Designing a minibinder for a multi-ubiquitin domain-containing protein

The target is a bacterial multi-ubiquitin domain-containing protein.

Target sequence: MSPEDKPSKPEKPDNPSRYEIIVNGQVQEVPSATVTFEQIVALAFPEHSSNTDLTFVITYRKAHSPKEGSLAEGGSVEVKHRGTIINVTFTRRS

Starting binder sequence: SAEERRARLIGEMFQRLYRKLPPVHARALRRHVAEYRRREGRPTKANAAAEIFLDAVEEVEAREGSSGRMRRLYELSLRIFLREMRALQAALRQ

Predicted structure:
């Protein structure tokens, strides 16, 4: 693989670095490839993110090694620059 | 109904994608949409539309490989698709 495969030098006037992921059908922007469980919950359900009565279930596809799986509380997923799909659901503990 | 409106808007998005995507991806997407429709009916959720698109692109990657040219087509298709998903999101808010 040639070093020339690096894309053209990024121009600075737009955004320094942004990752575009799809969370429950909504395109979201995150500043880093490492996206935590807590960030994902806040993106998907901002009004429920602090609710300790809920258990969140996160799965993902098209991420960066591993390509797909489930994300446990306290963990993170390495997302691709664009196109990682994340599904978030929840259940009530009560 | 809101479900009927979502299905219509998603269908219109796929029609635009068939015209805008590189032919290799447009053909794969058309097949994947048709197969989904036979099995499940019209897609009514944005995450389902994203799954259909990414499965189609993954099929092309498995068949054609990840050469520099194919990688550039993939990245182009992702940008086109994400712009369409943002437009869908905006339309659903109306």
């Amino acid at each position: 693989m040639s070093p020339e495969d690096k894309p053209s030098k990024p121009e600075k006037p737009d955004n320094p670095s942004r990752y575009e992921i799809i969370v429950n059908g909504q395109v979201q922007e995150v500043p880093s490839a490492t996206v935590t469980f807590e960030q994902i919950v806040a993106l998907a359900f901002p009004e429920h993110s602090s609710n300790t009565d809920l258990t969140f279930v996160i799965t993902y596809r098209k991420a960066h090694s591993p390509k797909e799986g489930s994300l446990a509380e306290g963990g993170s997923v390495e997302v691709k620059h664009r196109g990682t799909i994340i599904n978030v659901t929840f259940t009530r503990r009560s | 109904s809101a479900e009927e409106r979502r299905a219509r808007l998603i269908g219109e998005m796929f029609q635009r994608l068939y015209r805008k995507l590189p032919p290799v991806h447009a053909r794969a997407l058309r097949r994947h949409v048709a197969e989904y429709r036979r099995r499940e009916g019209r897609p009514t959720k944005a995450n389902a539309a994203a799954e259909i698109f990414l499965d189609a692109v993954e099929e092309v990657e498995a068949r054609e490989g990840s050469s520099g040219r194919m990688r550039r087509l993939y990245e182009l298709s992702l940008r086109i698709f994400l712009r369409e998903m943002r437009a869908l999101q905006a339309a659903l808010r109306q």

All structures and outcomes here are computed rather than measured, so real binding may differ.

What happens when the first round swaps the binder's Arg71 to His and Tyr74 to Asp, both in helix 4?

Prediction: The effect is strongly negative. Neither original residue keeps a steady contact with the target, yet the variant cannot be placed on it reliably. Helix 4 may be destabilized, since Asp suits helices poorly, but neither swap is tested alone. The starting design remains the template, the best design so far, on which new swaps are made.

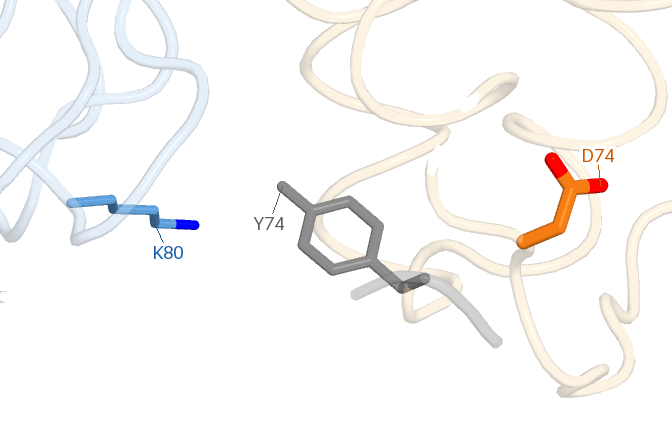
Tyr74 to Asp, overlaid on the earlier pose near target Lys80, with the old side chain gray, the new one orange and target residues blue. Each close-up shows one of several predicted models, with close polar atoms joined by dashes; some don't hold up in repeat predictions, and the text doesn't count them.

How does the binder fare with Arg69 to Glu and Tyr74 to Glu, in the same helix?

Prediction: The effect is positive, and both swaps enter the template. Glu74 forms a salt bridge with target Lys62, which also trades the binder's Glu58 for Glu61 as a partner. Position 69 has no lasting contact before or after. Extra negative charge near the lysine plausibly helps, though either swap could be responsible.

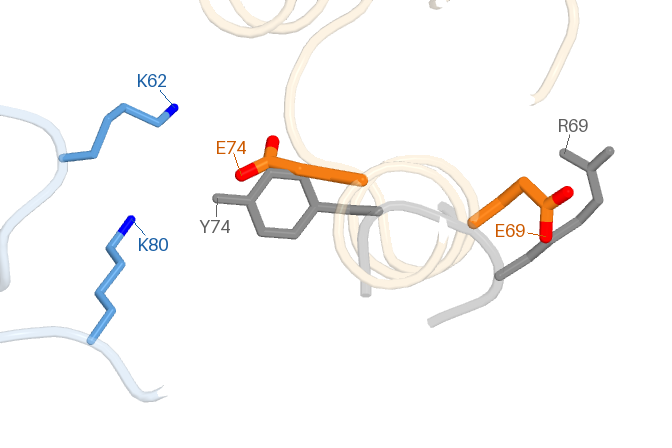
Tyr74 to Glu and Arg69 to Glu, with target Lys62 and Lys80.

What does Val57 to Ala do in the binder's helix 3?

Prediction: The result is about neutral, and the template keeps Val57. Valine only grazes target Lys62, so there is apparently little to lose when alanine falls short of it.

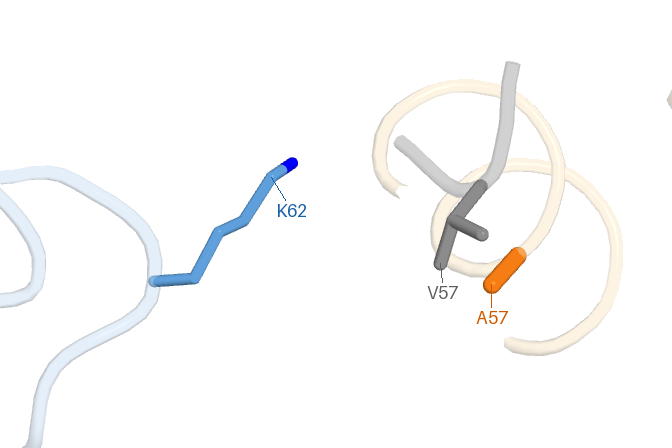
Val57 to Ala, with target Lys62.

What follows from pairing Glu51 to Asp in the binder's helix 3 with Arg86 to Lys in helix 4?

Prediction: A strongly negative effect follows, although both charges are preserved. Asp51 keeps the salt bridge to target Arg61 but loses contact with target Ile85 and a hydrogen bond to target Asn87. Lys86 pairs with target Glu20, whereas arginine also engages target Glu29. Reduced reach at either position may be the cause.

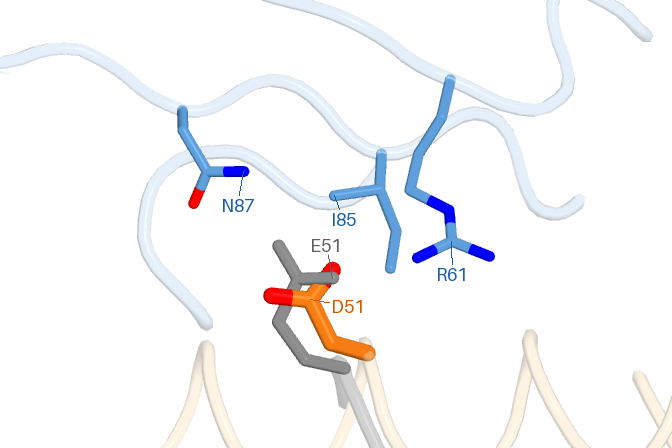
Glu51 to Asp, with target Arg61, Ile85 and Asn87.

How about Gln89 to Asn, near the end of the binder's helix 4?

Prediction: This comes out positive, and Asn89 joins the template. Glutamine hydrogen-bonds to the backbone of target Val27. Asparagine keeps that bond, adds one to the backbone of target Gly25 and still rests against target Gln26. The shorter amide seems better matched to this stretch of backbone.

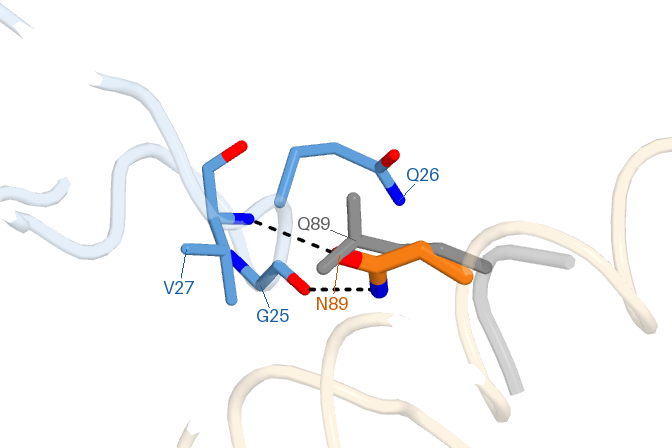
Gln89 to Asn, with target Gly25, Gln26 and Val27.

What is the effect of Met85 to Arg, a turn earlier in that helix?

Prediction: It is strongly negative. Methionine only brushes target Gly25 and Val27, but with arginine the binder's placement becomes uncertain. A long, charged side chain may be hard to accommodate beside the nonpolar part of the interface.

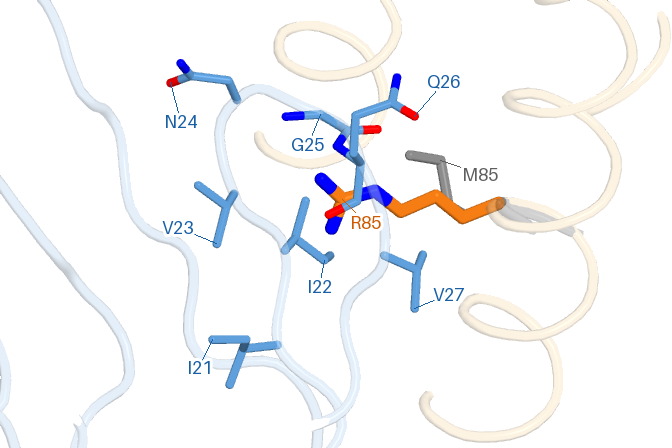
Met85 to Arg, overlaid on the earlier pose, with target Ile21 through Val27.

What if the binder's helix 4 takes Arg86 to His?

Prediction: The round is strongly negative. Histidine still lies against target Val27, but arginine's salt bridges to target Glu20 and Glu29 vanish. Histidine is shorter and mostly uncharged, which suggests that this position needs to reach the acidic pair with a positive charge.

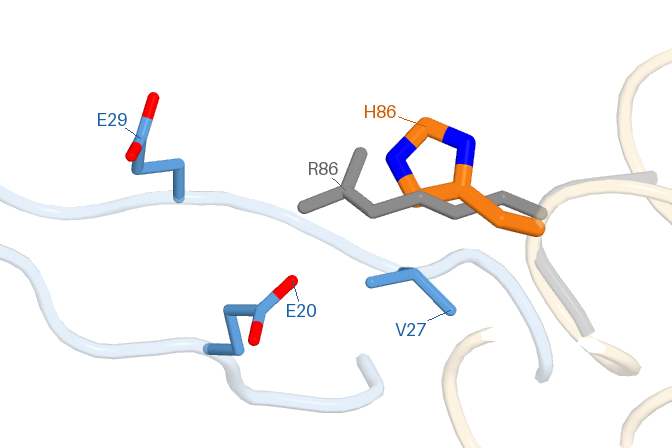
Arg86 to His, with target Glu20, Val27 and Glu29.

Where does swapping the binder's Asn89 to Ser lead?

Prediction: It leads to a large negative effect. Serine hydrogen-bonds to target Gln26 and the backbone of target Gly25, but gives up the backbone bond to target Val27. Both glutamine and asparagine make that bond, so it may matter especially. A new salt bridge from binder Glu58 to target Lys67 does not compensate.

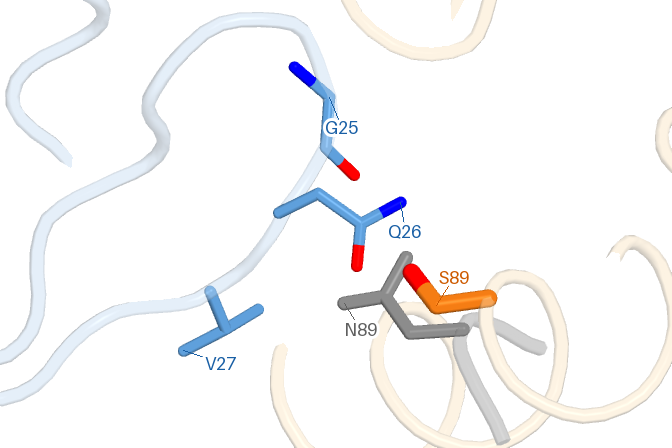
Asn89 to Ser, with target Gly25, Gln26 and Val27.

How does the binder respond to Glu58 to Arg in helix 3?

Prediction: The effect is negative. In the template, Glu58 forms a salt bridge with target Arg61. The swap puts a positive charge beside that same arginine, probably turning attraction into repulsion.

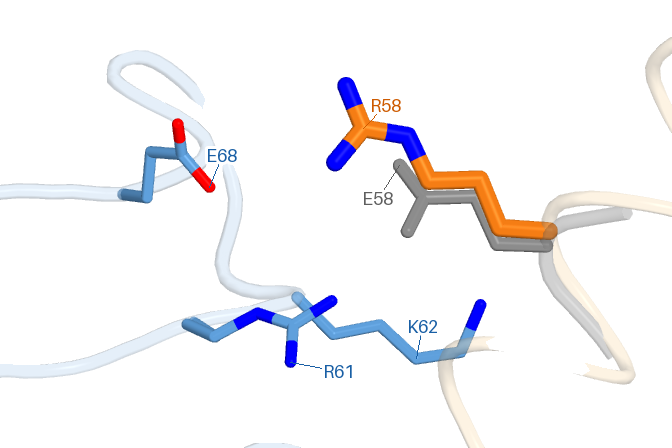
Glu58 to Arg, with target Arg61, Lys62 and Glu68.

What comes of His32 to Arg, in the binder's helix 2?

Prediction: The outcome is positive, and the template takes on Arg32. Neither side chain holds a steady contact with the target. Elsewhere, binder Asn47 gains contact with target Ile85 and a hydrogen bond to the backbone of target Ile86, while binder Ala46 shifts from target Gly25 to Asn24. These changes may help, but the contacts do not explain how position 32 produces them.

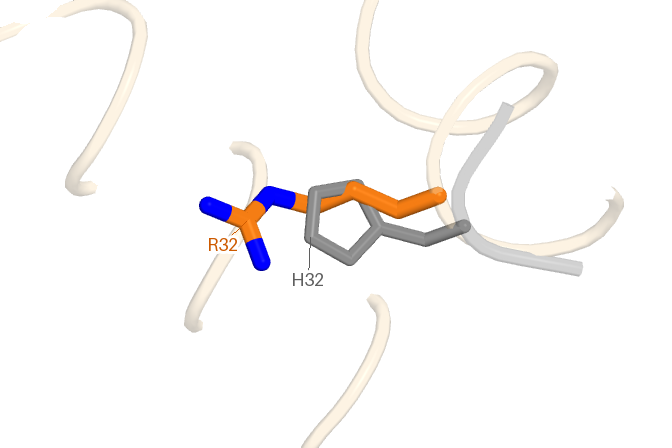
His32 to Arg, with no target residue close enough to draw.

What happens with Glu74 to Arg and Asn89 to Gln together in the binder's helix 4?

Prediction: Together they are strongly negative. Gln89 keeps the backbone hydrogen bond to target Val27 but loses the one to target Gly25, consistent with the earlier comparison of these amides. Glu74 has no steady target contact in this template, nor does Arg74, so the share due to the charge reversal is unclear.

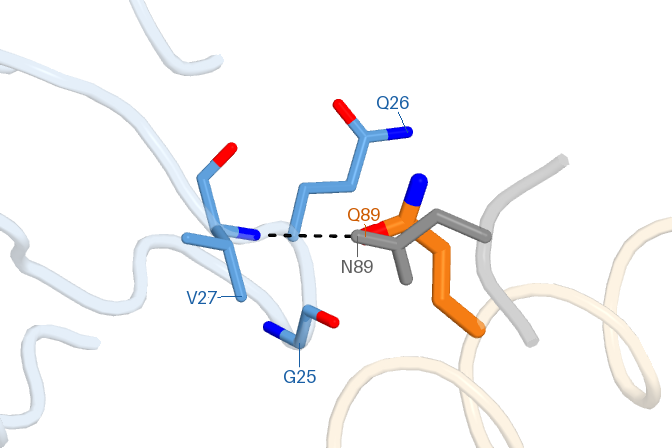
Asn89 to Gln, with target Gly25, Gln26 and Val27.

And Asn47 to Arg, at the start of the binder's helix 3?

Prediction: A large negative effect results. Asparagine nestles against target Asn24 and Ile85 and hydrogen-bonds to the backbone of target Gly25 and Ile86. With arginine, no dependable complex emerges, perhaps because it is too long for a site that suits a small amide.

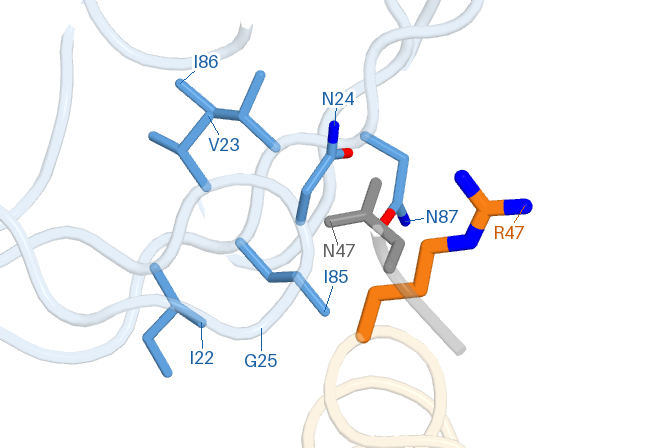
Asn47 to Arg, with target residues including Asn24, Gly25, Ile85 and Ile86.

What do Ala50 to Tyr in helix 3 and Leu82 to Pro in helix 4 do to the binder?

Prediction: Their joint effect is strongly negative. Ala50 fits against target Ile22 and Ile85, and Leu82 sits among target Glu20, Ile22, Val27 and Arg82. The variant has no trustworthy placement. Tyrosine may crowd the isoleucines and proline may disrupt the helix, and either could be enough.

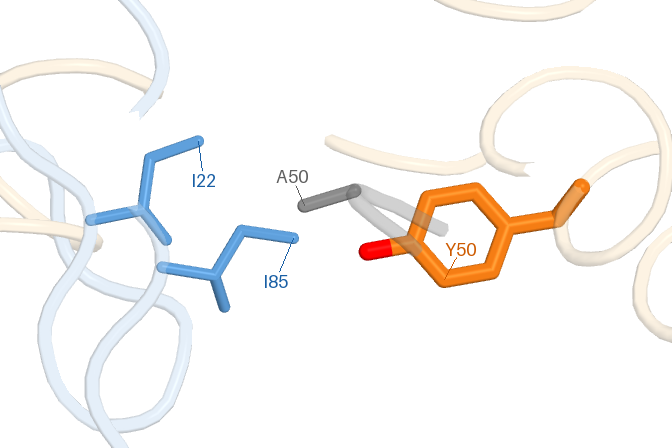
Ala50 to Tyr, overlaid on the earlier pose, with target Ile22 and Ile85.

How do Leu78 to Tyr and Leu82 to Tyr play out in the binder's helix 4?

Prediction: The pair proves strongly negative. Position 78 still meets target Arg82. Tyr82 loses that arginine, keeps its other neighbors and adds a hydrogen bond to the backbone of target Gly83. Binder Ala46 and Ala50 lose contact with target Asn24 and Ile85, respectively, suggesting that the added bulk displaces the adjoining helix.

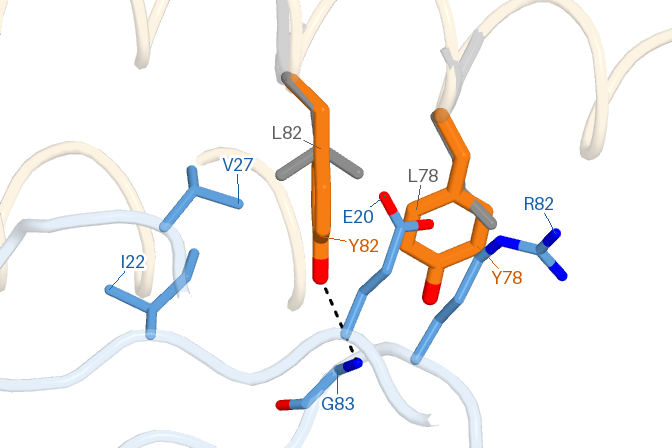
Leu82 to Tyr and Leu78 to Tyr, with the old binder overlaid on the new pose beside target Glu20, Ile22, Val27, Arg82 and Gly83.

What about Ala46 to Glu, in the binder loop before helix 3?

Prediction: This round is negative. Alanine touches target Asn24, whereas glutamate meets target Gly25 and hydrogen-bonds to target Gln26. Binder Asn47 and Ala50 both lose target Ile85, and Asn47 trades its backbone bond with target Ile86 for a bond to target Asn87. The new polar contacts seem not to repay those losses.

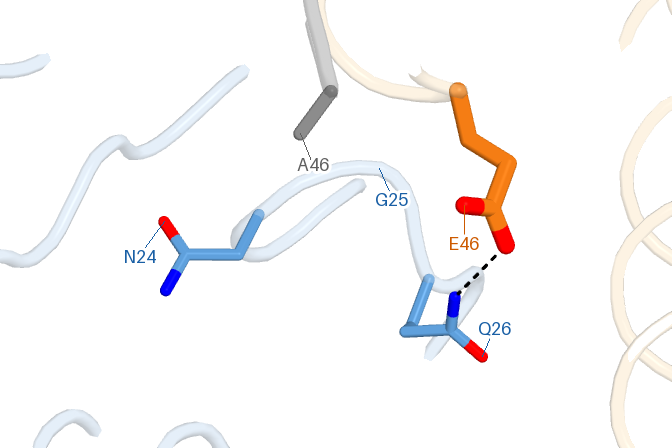
Ala46 to Glu, with target Asn24, Gly25 and Gln26.

What if the binder's helix 4 carries Leu78 to Ala and Arg79 to Lys?

Prediction: The effect is large and negative. Leucine leans on target Arg82, which alanine scarcely reaches, and Lys79 keeps a like charge beside that residue. Binder Asn47 also loses its hold on target Ile85 and Ile86. Reduced packing is a plausible cause, though the two swaps cannot be separated.

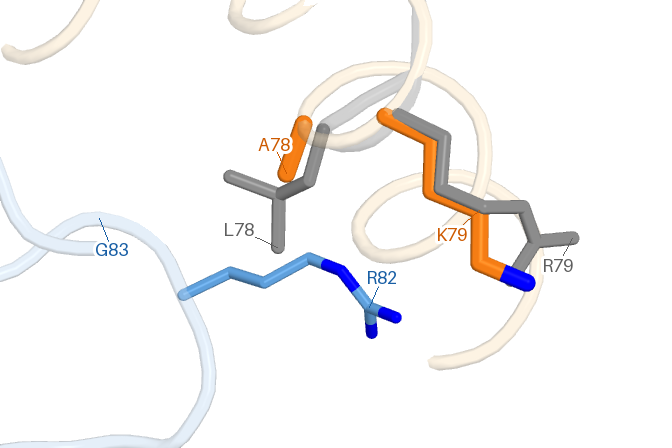
Arg79 to Lys and Leu78 to Ala, with target Arg82 and Gly83.

How does Phe81 to Arg fare in the same binder helix?

Prediction: Its effect is strongly negative. Phenylalanine makes only glancing contact with target Ile22, yet the variant finds no convincing position on the target. The ring may support the binder's own core, where a charge would be costly.

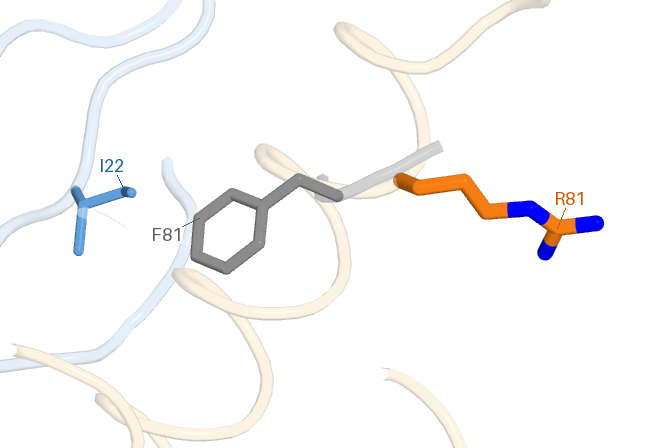
Phe81 to Arg, overlaid on the earlier pose, with target Ile22.

What results from Glu51 to Pro in the binder's helix 3?

Prediction: The result is strongly negative. Glutamate lies against target Ile85, while proline only skims target Arg61 and Ile85. Binder Asn47 loses target Ile85 too, along with its backbone bond to target Gly25. Proline lacks the backbone hydrogen that helices rely on and probably distorts this turn.

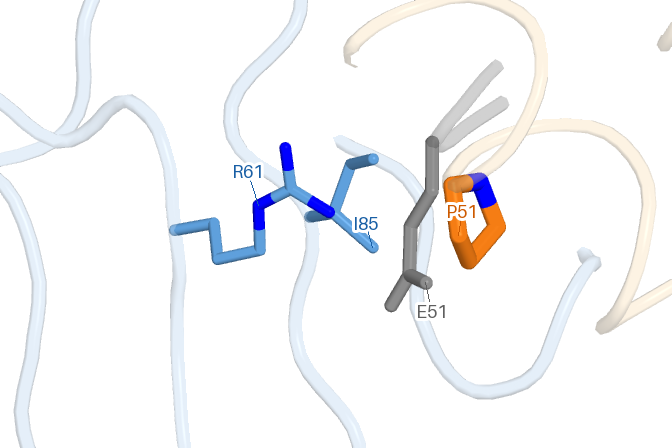
Glu51 to Pro, with target Arg61 and Ile85.

The best design overall carries His32 to Arg, Arg69 to Glu, Tyr74 to Glu and Gln89 to Asn. Relative to the start, the predicted effect is strongly positive, and the interface is modelled with confidence.

Final binder sequence: SAEERRARLIGEMFQRLYRKLPPVHARALRRRVAEYRRREGRPTKANAAAEIFLDAVEEVEAREGSSGEMRRLEELSLRIFLREMRALNAALRQ

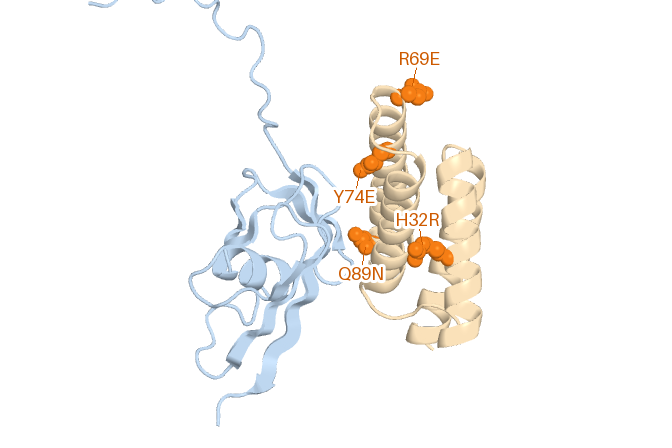
The whole final complex, with the target pale blue, the binder pale orange and the side chains that differ from the start as orange spheres.

Against this target, the predictions favor a closely fitted nonpolar center on binder helices 3 and 4: a small Ala50 against target Ile22 and Ile85, Leu54 against target Ile85, Leu82 against target Ile22 and Val27, and Leu78 along target Arg82. They also favor short amides at binder positions 47 and 89, where asparagines hydrogen-bond to the target's backbone.

Around that center, the favored charges complement the target's. Binder Arg86 spans target Glu20 and Glu29, while the binder's acidic Glu51, Asp55 and Glu58 face the region of target Arg61 and Lys62, with Glu51 also touching target Ile85. Binder Arg32 and the pair Glu69 and Glu74 are favored as well, despite lacking steady target contacts in the final model.

The predictions argue against proline in the contact helices, added bulk in the center, arginine at binder positions 47, 58, 81 or 85, and swaps that gain a new polar contact at the cost of existing packing or backbone hydrogen bonds.